User: The target is a DUF2750 domain-containing protein, or possibly one domain of it: MSTVEIEVANFYREVAQTQTIWSIKDDVGFPAPIGGKGKRAMPFWSSKARAAEEIANVPSFKGFEPVAIAWDVFTQQMLPGMERDGLLAGVNWSSITAVSVDVTPSELKASVEQAVQQ

The starting binder is a nanobody, numbered sequentially along its chain: QVQLQESGGGTVQPGGSLKLSCSAAPEITLSYLGVGWFRQAPGQEREFVAGIGGYTGNTYYADSVKGRFTISRDNAMNAVYLQMNSVKAEDTAVYYCAASLFGFFYSNPEDYDYWGQGTQVTVSS

The predicted pose of the binder on its target:
């Protein structure tokens, strides 16, 4: 498996296990930059450490802090809005390992829930 | 103390116009928040009126106000407005603004993080 495939699999497994999804936030809010598919995407990580590493290595993320989001809060309060606004979800973006995968919010949810079942 | 403040309420005749404003405390930047207007008539539940999303700026309206009300955002003034045109007696209510930190529009009041105290709008002849 490639590094990208491993990191995407780790994302779903770790979010399923912890019931927590990580993003980044500043005093303005949650970012939704143009992602790899040319659409706006909100970035998410499966751990605080991954989010913090990307903040440290991406100049445009200066001033952001990692924020933990309970899985049920994400699915109930963020996912519907992301779908309505046509935003994708970035999964474990890493400038160091070149992970730049974006998925639909519904695909993210389905994949995490599938990982819960094993 | 108050995180959001509504203004512009008052008495207006049927068919008239009124403009409501929602402003925020200095530590709150409305530019990237989801903002909704809600209203509550006596004995009724708080109902959605209009909203604007933080990411796209898309606007949303309850069917009862479509074509009559317009929501807009002024980032320089850190304010959101509700322009009420062609008002009807059924528009009489206390109007509330609310803001969501996740930046999305919500029709459910429980999904909003900040609330104003409300401003009364009375439509009477």
């Amino acid at each position: 498996m490639s590094t990208v495939e491993i990191e995407v699999a780790n994302f779903y497994r770790e979010v399923a296990q912890t019931q927590t999804i990580w993003s980044i936030k500043d005093d303005v809010g949650f970012p939704a930059p143009i992602g790899g598919k040319g659409k706006r995407a909100m970035p998410f990580w499966s751990s605080k450490a991954r989010a913090a590493e990307e903040i440290a290595n991406v100049p445009s993320f200066k001033g952001f802090e990692p924020v933990a989001i309970a899985w049920d809060v994400f699915t109930q309060q963020m996912l519907p809005g992301m779908e309505r606004d046509g935003l994708l979800a970035g999964v474990n973006w890493s400038s160091i390992t070149a992970v730049s995968v974006d998925v639909t919010p519904s695909e993210l949810k389905a994949s995490v829930e599938q990982a819960v079942q094993q | 103390q108050v995180q959001l403040q509504e203004s512009g309420g008052g008495t207006v005749q049927p068919g008239g116009s009124l403009k409501l404003s929602c402003s925020a405390a200095p530590e709150i930047t409305l530019s990237y928040l989801g903002v909704g207007w809600f209203r509550q008539a006596p004995g009724q539940e708080r109902e959605f009126v209009a909203g604007i999303g933080g990411y796209t700026g898309n606007t949303y309206y309850a069917d009862s106000v479509k074509g009559r009300f317009t929501i807009s955002r002024d980032n320089a003034m850190n304010a959101v407005y509700l322009q009420m045109n062609s008002v009807k007696a059924e528009d009489t209510a206390v109007y509330y603004c609310a803001a969501s930190l996740f930046g999305f529009f919500y029709s459910n009041p429980e999904d909003y993080d900040y609330w104003g105290q409300g401003t009364q709008v009375t439509v009477s002849s």

Advisor: All structures and outcomes here come from computed models of the interface, not from measurements.

User: In the first trial, could F104A cost the binder some of its grip on the target?

Advisor: Yes, the predicted grip loosens sharply. Phe104, in the binder's CDR3, rests against the target's helical Met78, Gly81 and Met82 and the loop residue Leu87. With alanine, the binder cannot be placed reliably, probably because a methyl group leaves this hydrophobic patch uncovered. The starting design stays.

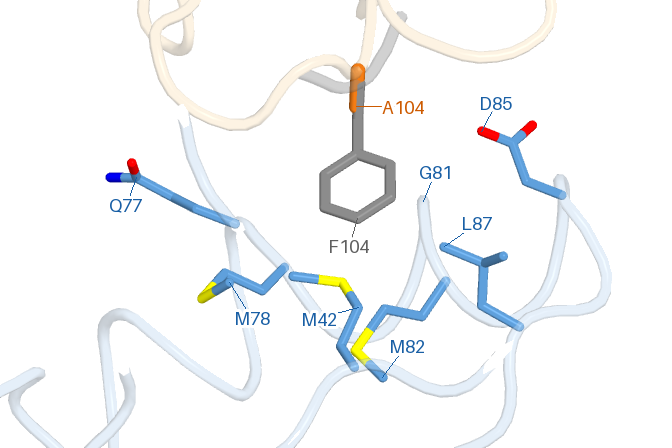
F104A laid onto the earlier pose, with the old side chain gray, the new one orange, and target residues including Met78, Gly81, Met82 and Leu87 blue. Here and below, any dashes link polar atoms that lie close in one sampled model; the text follows the consensus of the predictions, so the two can differ.

User: So if I introduce Y55I/F105I, does binding go down?

Advisor: Yes, predicted binding drops, so neither change is kept. The binder's Tyr55, in CDR2, lies against the target's Ala32, Arg40, Met42 and Leu87 and hydrogen-bonds to the Phe30 backbone. Isoleucine retains only the Met42 contact and a backbone hydrogen bond to Arg40. In CDR3, Ile105 preserves the backbone bond that Phe105 makes to the target's Arg84. Losing the tyrosine's reach may outweigh small gains nearby, though the changes are not separated.

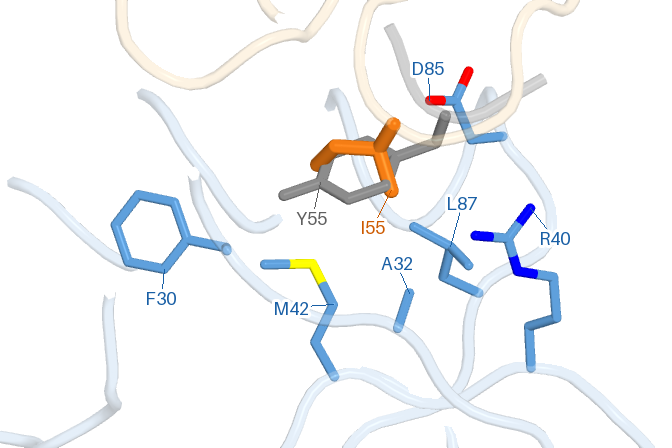
Y55I beside the target's Phe30, Ala32, Arg40, Met42 and Leu87.

User: Is S31R/Y32G deleterious to binding?

Advisor: No, it is predicted to be advantageous, and this becomes the best design so far. In CDR1, Arg31 grazes the target's Val28, where serine has no lasting contact, while Gly32 gives up most of the tyrosine's contact with that valine. The binder also loses Tyr55's hydrogen bonds and Thr56's contact with the target's Asp85. The contacts do not explain the gain.

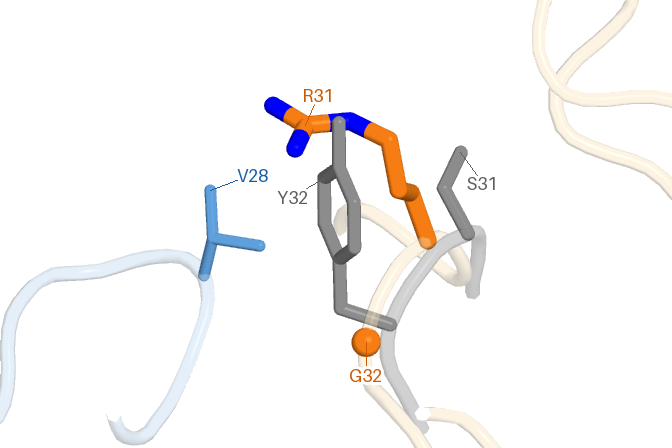
S31R/Y32G beside the target's Val28.

User: Does the Y106W/D111I variant bind more tightly than the best design so far?

Advisor: No, predicted binding is far weaker, with no dependable placement of the binder. Both CDR3 residues engage the target's Gln77: Tyr106 leans on it and hydrogen-bonds to its backbone, and Asp111 also hydrogen-bonds to it. Tryptophan lacks the hydroxyl and isoleucine has no polar group, so either could disrupt this arrangement. Both are dropped.

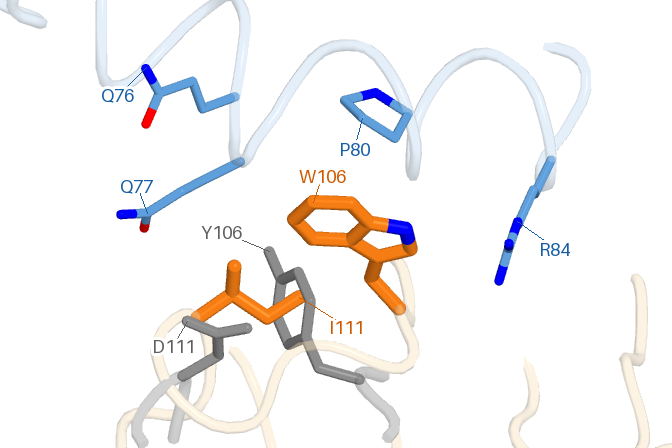
Y106W/D111I near the target's Gln76, Gln77, Pro80 and Arg84.

User: Explain how T29Y/F105S affects binding.

Advisor: It badly erodes predicted binding and is discarded. The binder's Thr29, in CDR1, touches the target's Val28, while Phe105 lies along the target's Arg84 and bonds to it through the backbone. The variant has no trustworthy bound structure. Tyrosine may crowd the valine, or serine may be too small and polar to support CDR3, but the trial cannot tell these apart.

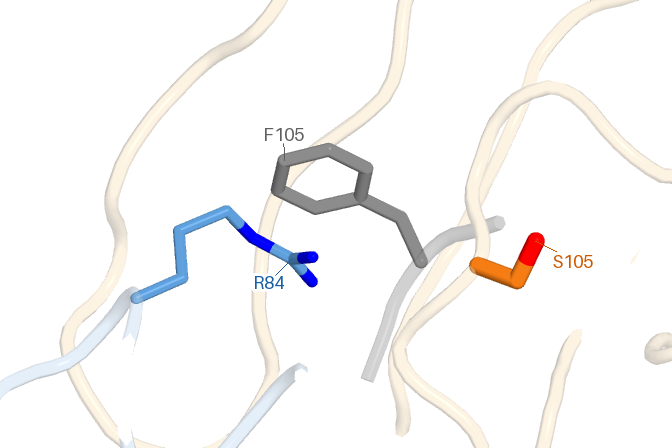
F105S laid onto the earlier pose, beside the target's Arg84.

User: Could Y60D cost the binder some of its grip?

Advisor: No, the modelled grip tightens, and the change is carried forward. Neither tyrosine nor aspartate at this CDR2 position holds a consistent target contact in this comparison, although the binder's Tyr55 regains its backbone hydrogen bond to the target's Arg40. A negative charge might suit the neighborhood of the target's Arg84, which Tyr60 touches in the starting design, but no direct contact shows that here.

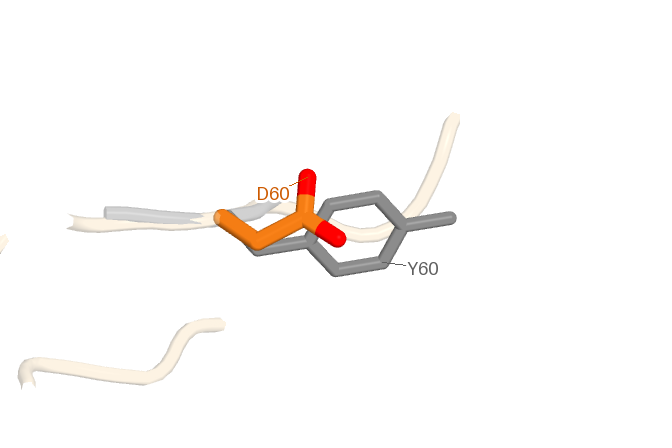
Y60D, with no target residue close enough to be drawn.

User: So if I introduce L33K/F105I, does binding go down?

Advisor: No, predicted binding goes up, making this the best design so far. In CDR1, Leu33 only brushes the target's Val28, whereas Lys33 hydrogen-bonds to the backbone of Asp27 and Val28. Lysine's amino group is a natural partner for a loop's exposed carbonyls. Meanwhile, Ile105 gives up the backbone bond and most of the contact with the target's Arg84, and the binder's Tyr55 loses its bond to Arg40. Lysine is the plausible source of the gain, but it is not tested alone.

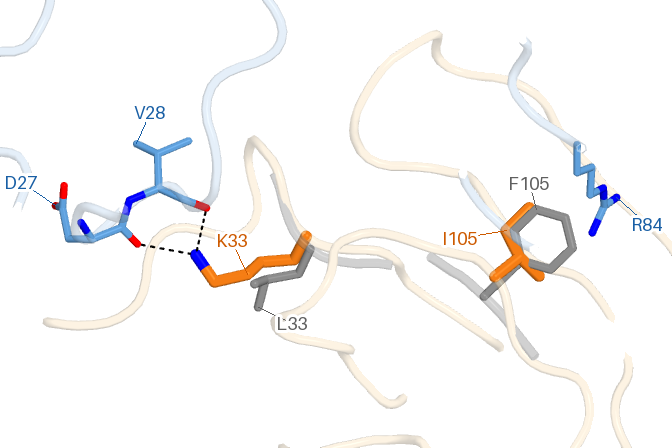
L33K/F105I with the target's Asp27, Val28 and Arg84.

User: Is Y55I/D60Y deleterious to binding?

Advisor: Yes, it is predicted to be deleterious and is not kept. The binder's Tyr55 covers the target's Phe30, Ala32, Met42 and Leu87; isoleucine reaches only Met42 and makes a backbone bond to Arg40. The binder's Asp60 now has a salt bridge with the target's Arg84, which tyrosine trades for contact with that arginine and hydrogen bonds to its backbone and to Asp85. The binder's Lys33 and Asn58 also lose their hydrogen bonds. Despite some added contacts nearby, the lost ring and charge pair could both matter.

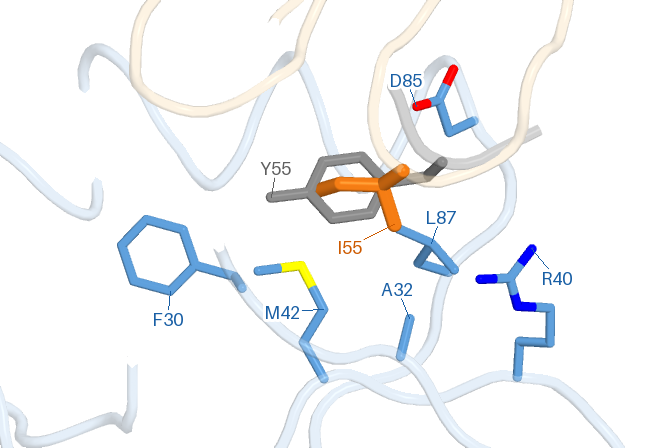
Y55I among the target's Phe30, Ala32, Arg40, Met42 and Leu87.

User: Does the T59K/F102L variant bind more tightly than the best design so far?

Advisor: No, computed binding is much weaker, so both changes are left behind. Position 59, in the binder's CDR2, has no persistent target contact as either threonine or lysine. In CDR3, Phe102 spans the target's Phe30, Val73, Gln77 and Met78, but leucine falls short of Val73. The binder's Tyr55 also slips off the target's Ala32. The contacts point toward the leucine without isolating it.

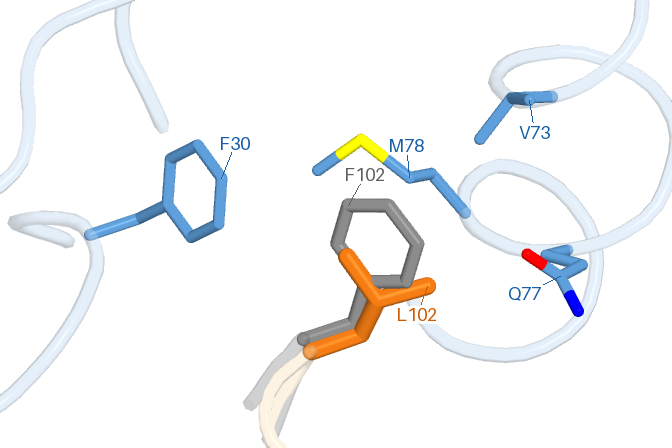
F102L against the target's Phe30, Val73, Gln77 and Met78.

User: Briefly, what does L101I/F104Y do to binding?

Advisor: It severely erodes predicted binding, leaves the bound position uncertain and is discarded. The binder's Leu101, in CDR3, only skims the target's Phe30, while Phe104 nestles among the target's Met78, Gly81, Met82, Asp85 and Leu87. Tyrosine may force a hydroxyl into a snug, mostly nonpolar space, though isoleucine's branching could also distort the loop.

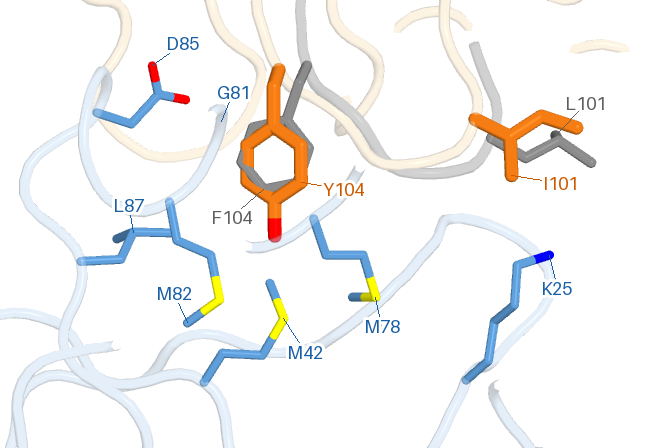
L101I/F104Y near the target's Met78, Gly81, Met82, Asp85 and Leu87.

User: Could F104L cost the binder some of its grip?

Advisor: Yes, the predicted grip loosens greatly, and Phe104 stays. The variant finds no convincing position on the target. Leucine is hydrophobic too, so that property alone seems insufficient. The target's Gly81 has no side chain, which probably leaves room on the helix for a flat ring that shorter, branched leucine cannot mimic.

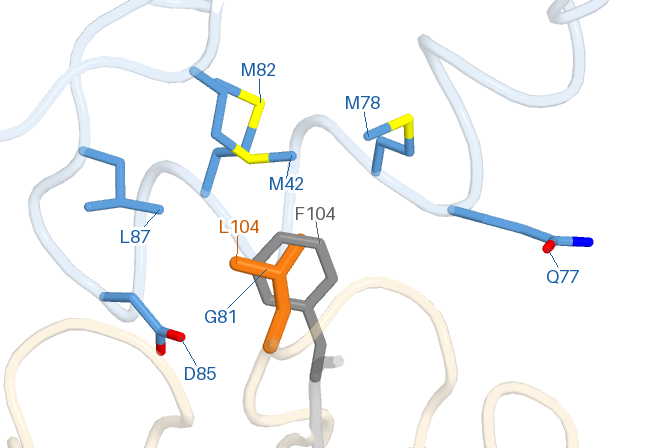
F104L with the target's Met78, Gly81, Met82 and Leu87.

User: So if I introduce F104E, does binding go down?

Advisor: Yes, predicted binding drops steeply, again without a reliable bound structure, and the change is rejected. Glutamate would replace the ring with a negative charge among the target's methionines and Leu87, close to its acidic Asp85. Together, the substitutions here suggest a site that needs both phenylalanine's shape and its nonpolar surface.

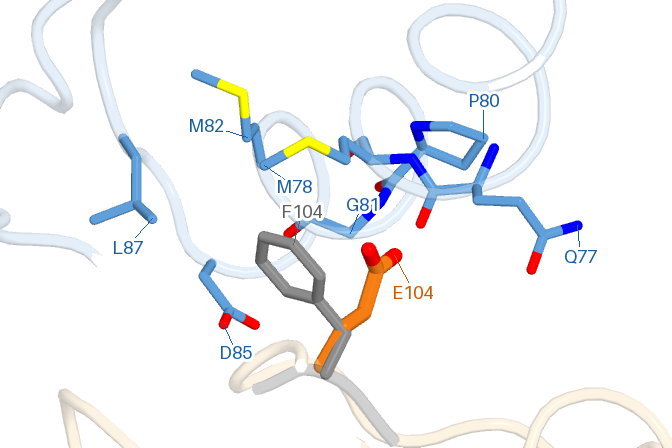
F104E laid onto the earlier pose, near the target's Met78, Met82, Asp85 and Leu87.

User: Is K33R deleterious to binding?

Advisor: Yes, it is predicted to be strongly deleterious, so lysine stays. The binder's Lys33 hydrogen-bonds to the backbone of the target's Asp27 and Val28, but arginine keeps only the Asp27 bond. The binder's Asp111 also loses its bond to the target's Gln77. With the charge unchanged, geometry is the likely cause: arginine's broad, flat tip may fit this loop less well than lysine's compact one.

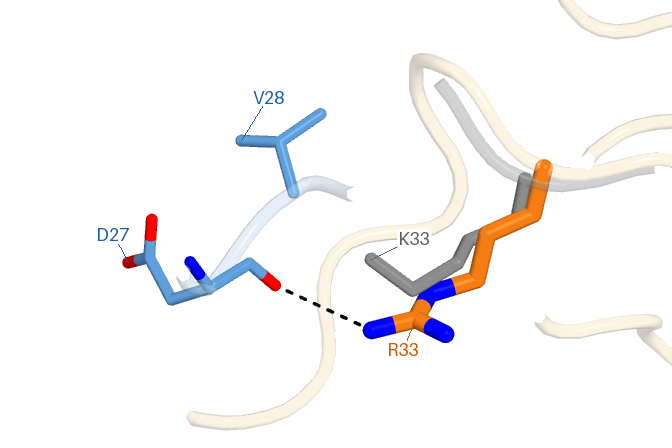
K33R beside the target's Asp27 and Val28.

User: Does the variant with F102L alone bind more tightly than the best design so far?

Advisor: No, modelled binding is far weaker, and Phe102 stays. Leucine still meets the target's Phe30, Gln77 and Met78 but misses Val73. This change is therefore enough for a large predicted loss without T59K, probably because the ring is needed to fill the space between the target's loop and helix.

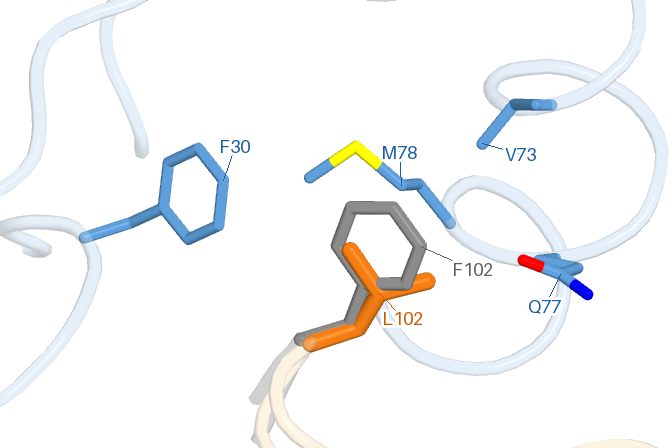
F102L with the target's Phe30, Val73, Gln77 and Met78.

User: How does D60Y/F102L affect binding?

Advisor: It heavily erodes predicted binding and is set aside. The binder's Leu102 again misses the target's Val73, while Tyr60 swaps the salt bridge for plain contact with the target's Arg84 and a hydrogen bond to Asp85. The binder's Asn58 and Phe104 lose touch with Asp85, and its Tyr55 with the target's Ala32. Since F102L is so costly alone, the tyrosine's share is unclear.

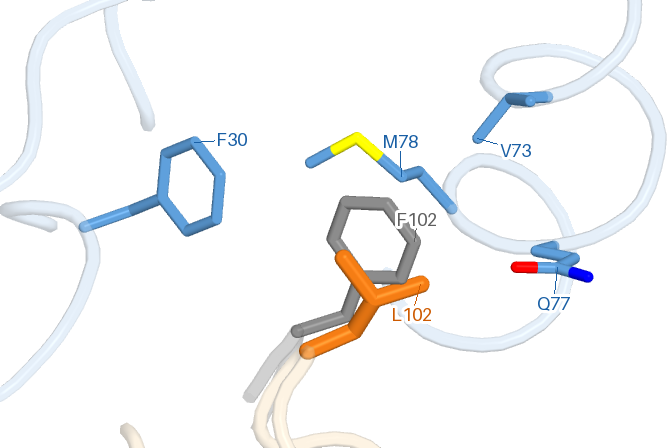
F102L facing the target's Phe30, Val73, Gln77 and Met78.

User: Could D60Y/N108D cost the binder some of its grip?

Advisor: Yes, the predicted grip loosens, and neither change is kept. The binder's Tyr60 again rests on the target's Arg84 and hydrogen-bonds to Asp85 instead of forming the salt bridge, and the binder's Phe104 loses contact with Asp85. Position 108, in CDR3, has no stable target contact before or after. The lost charge pair is a reasonable explanation, consistent with the earlier gain from Y60D, though N108D may contribute.

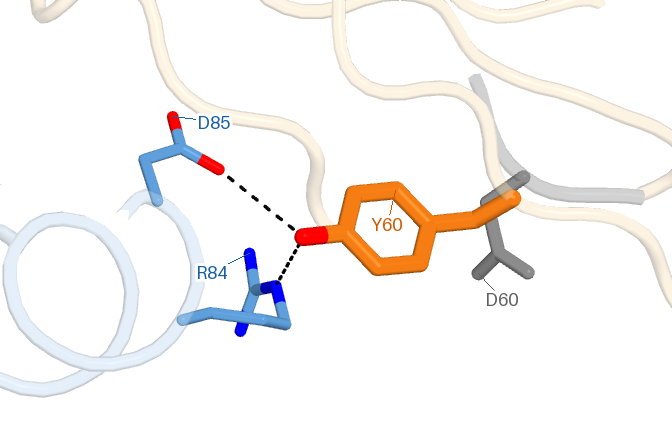
D60Y beside the target's Arg84 and Asp85.

User: Which design is best overall, and what does this target want from a binder?

Advisor: The best carries S31R/Y32G/L33K/Y60D/F105I and is predicted to bind far better than the starting design, with a confidently modelled interface: QVQLQESGGGTVQPGGSLKLSCSAAPEITLRGKGVGWFRQAPGQEREFVAGIGGYTGNTDYADSVKGRFTISRDNAMNAVYLQMNSVKAEDTAVYYCAASLFGFIYSNPEDYDYWGQGTQVTVSS

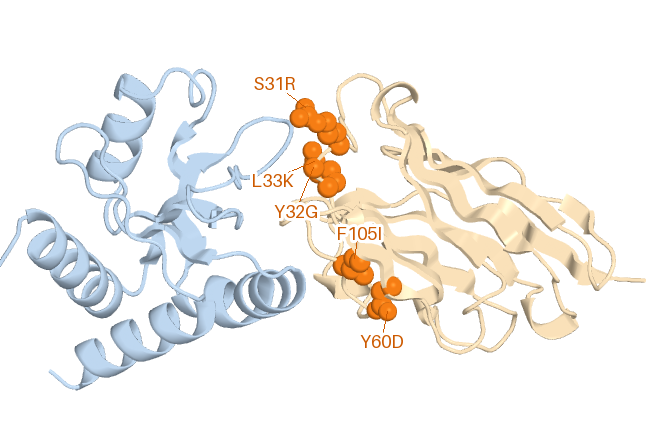
The whole final complex, with the target pale blue, the binder pale orange and side chains that differ from the start as orange spheres.

The predictions favor an aromatic core. The binder's Phe104 covers the target's Met78, Gly81, Met82 and Leu87, and its Phe102 reaches from the target's Phe30 to Val73. The binder's Tyr55 adds a broad contact over the target's Phe30, Ala32, Met42 and Leu87, though it is only tested alongside other changes.

Around that core, they favor well-fitted polar groups on the binder: Lys33 for the backbone of the target's Asp27 and Val28, and Asp60 for its Arg84. The binder's Asn58 bonds to the target's Asp85, its Tyr106 and Asp111 hold Gln77, and its Arg31 rests on Val28, though their individual contributions are untested.

They disfavor smaller or charged side chains at binder position 104, leucine at 102 and arginine at 33. From paired changes only, they also caution against tyrosine at 104, isoleucine at 55, returning to tyrosine at 60, and replacing Tyr106 and Asp111 with more hydrophobic residues.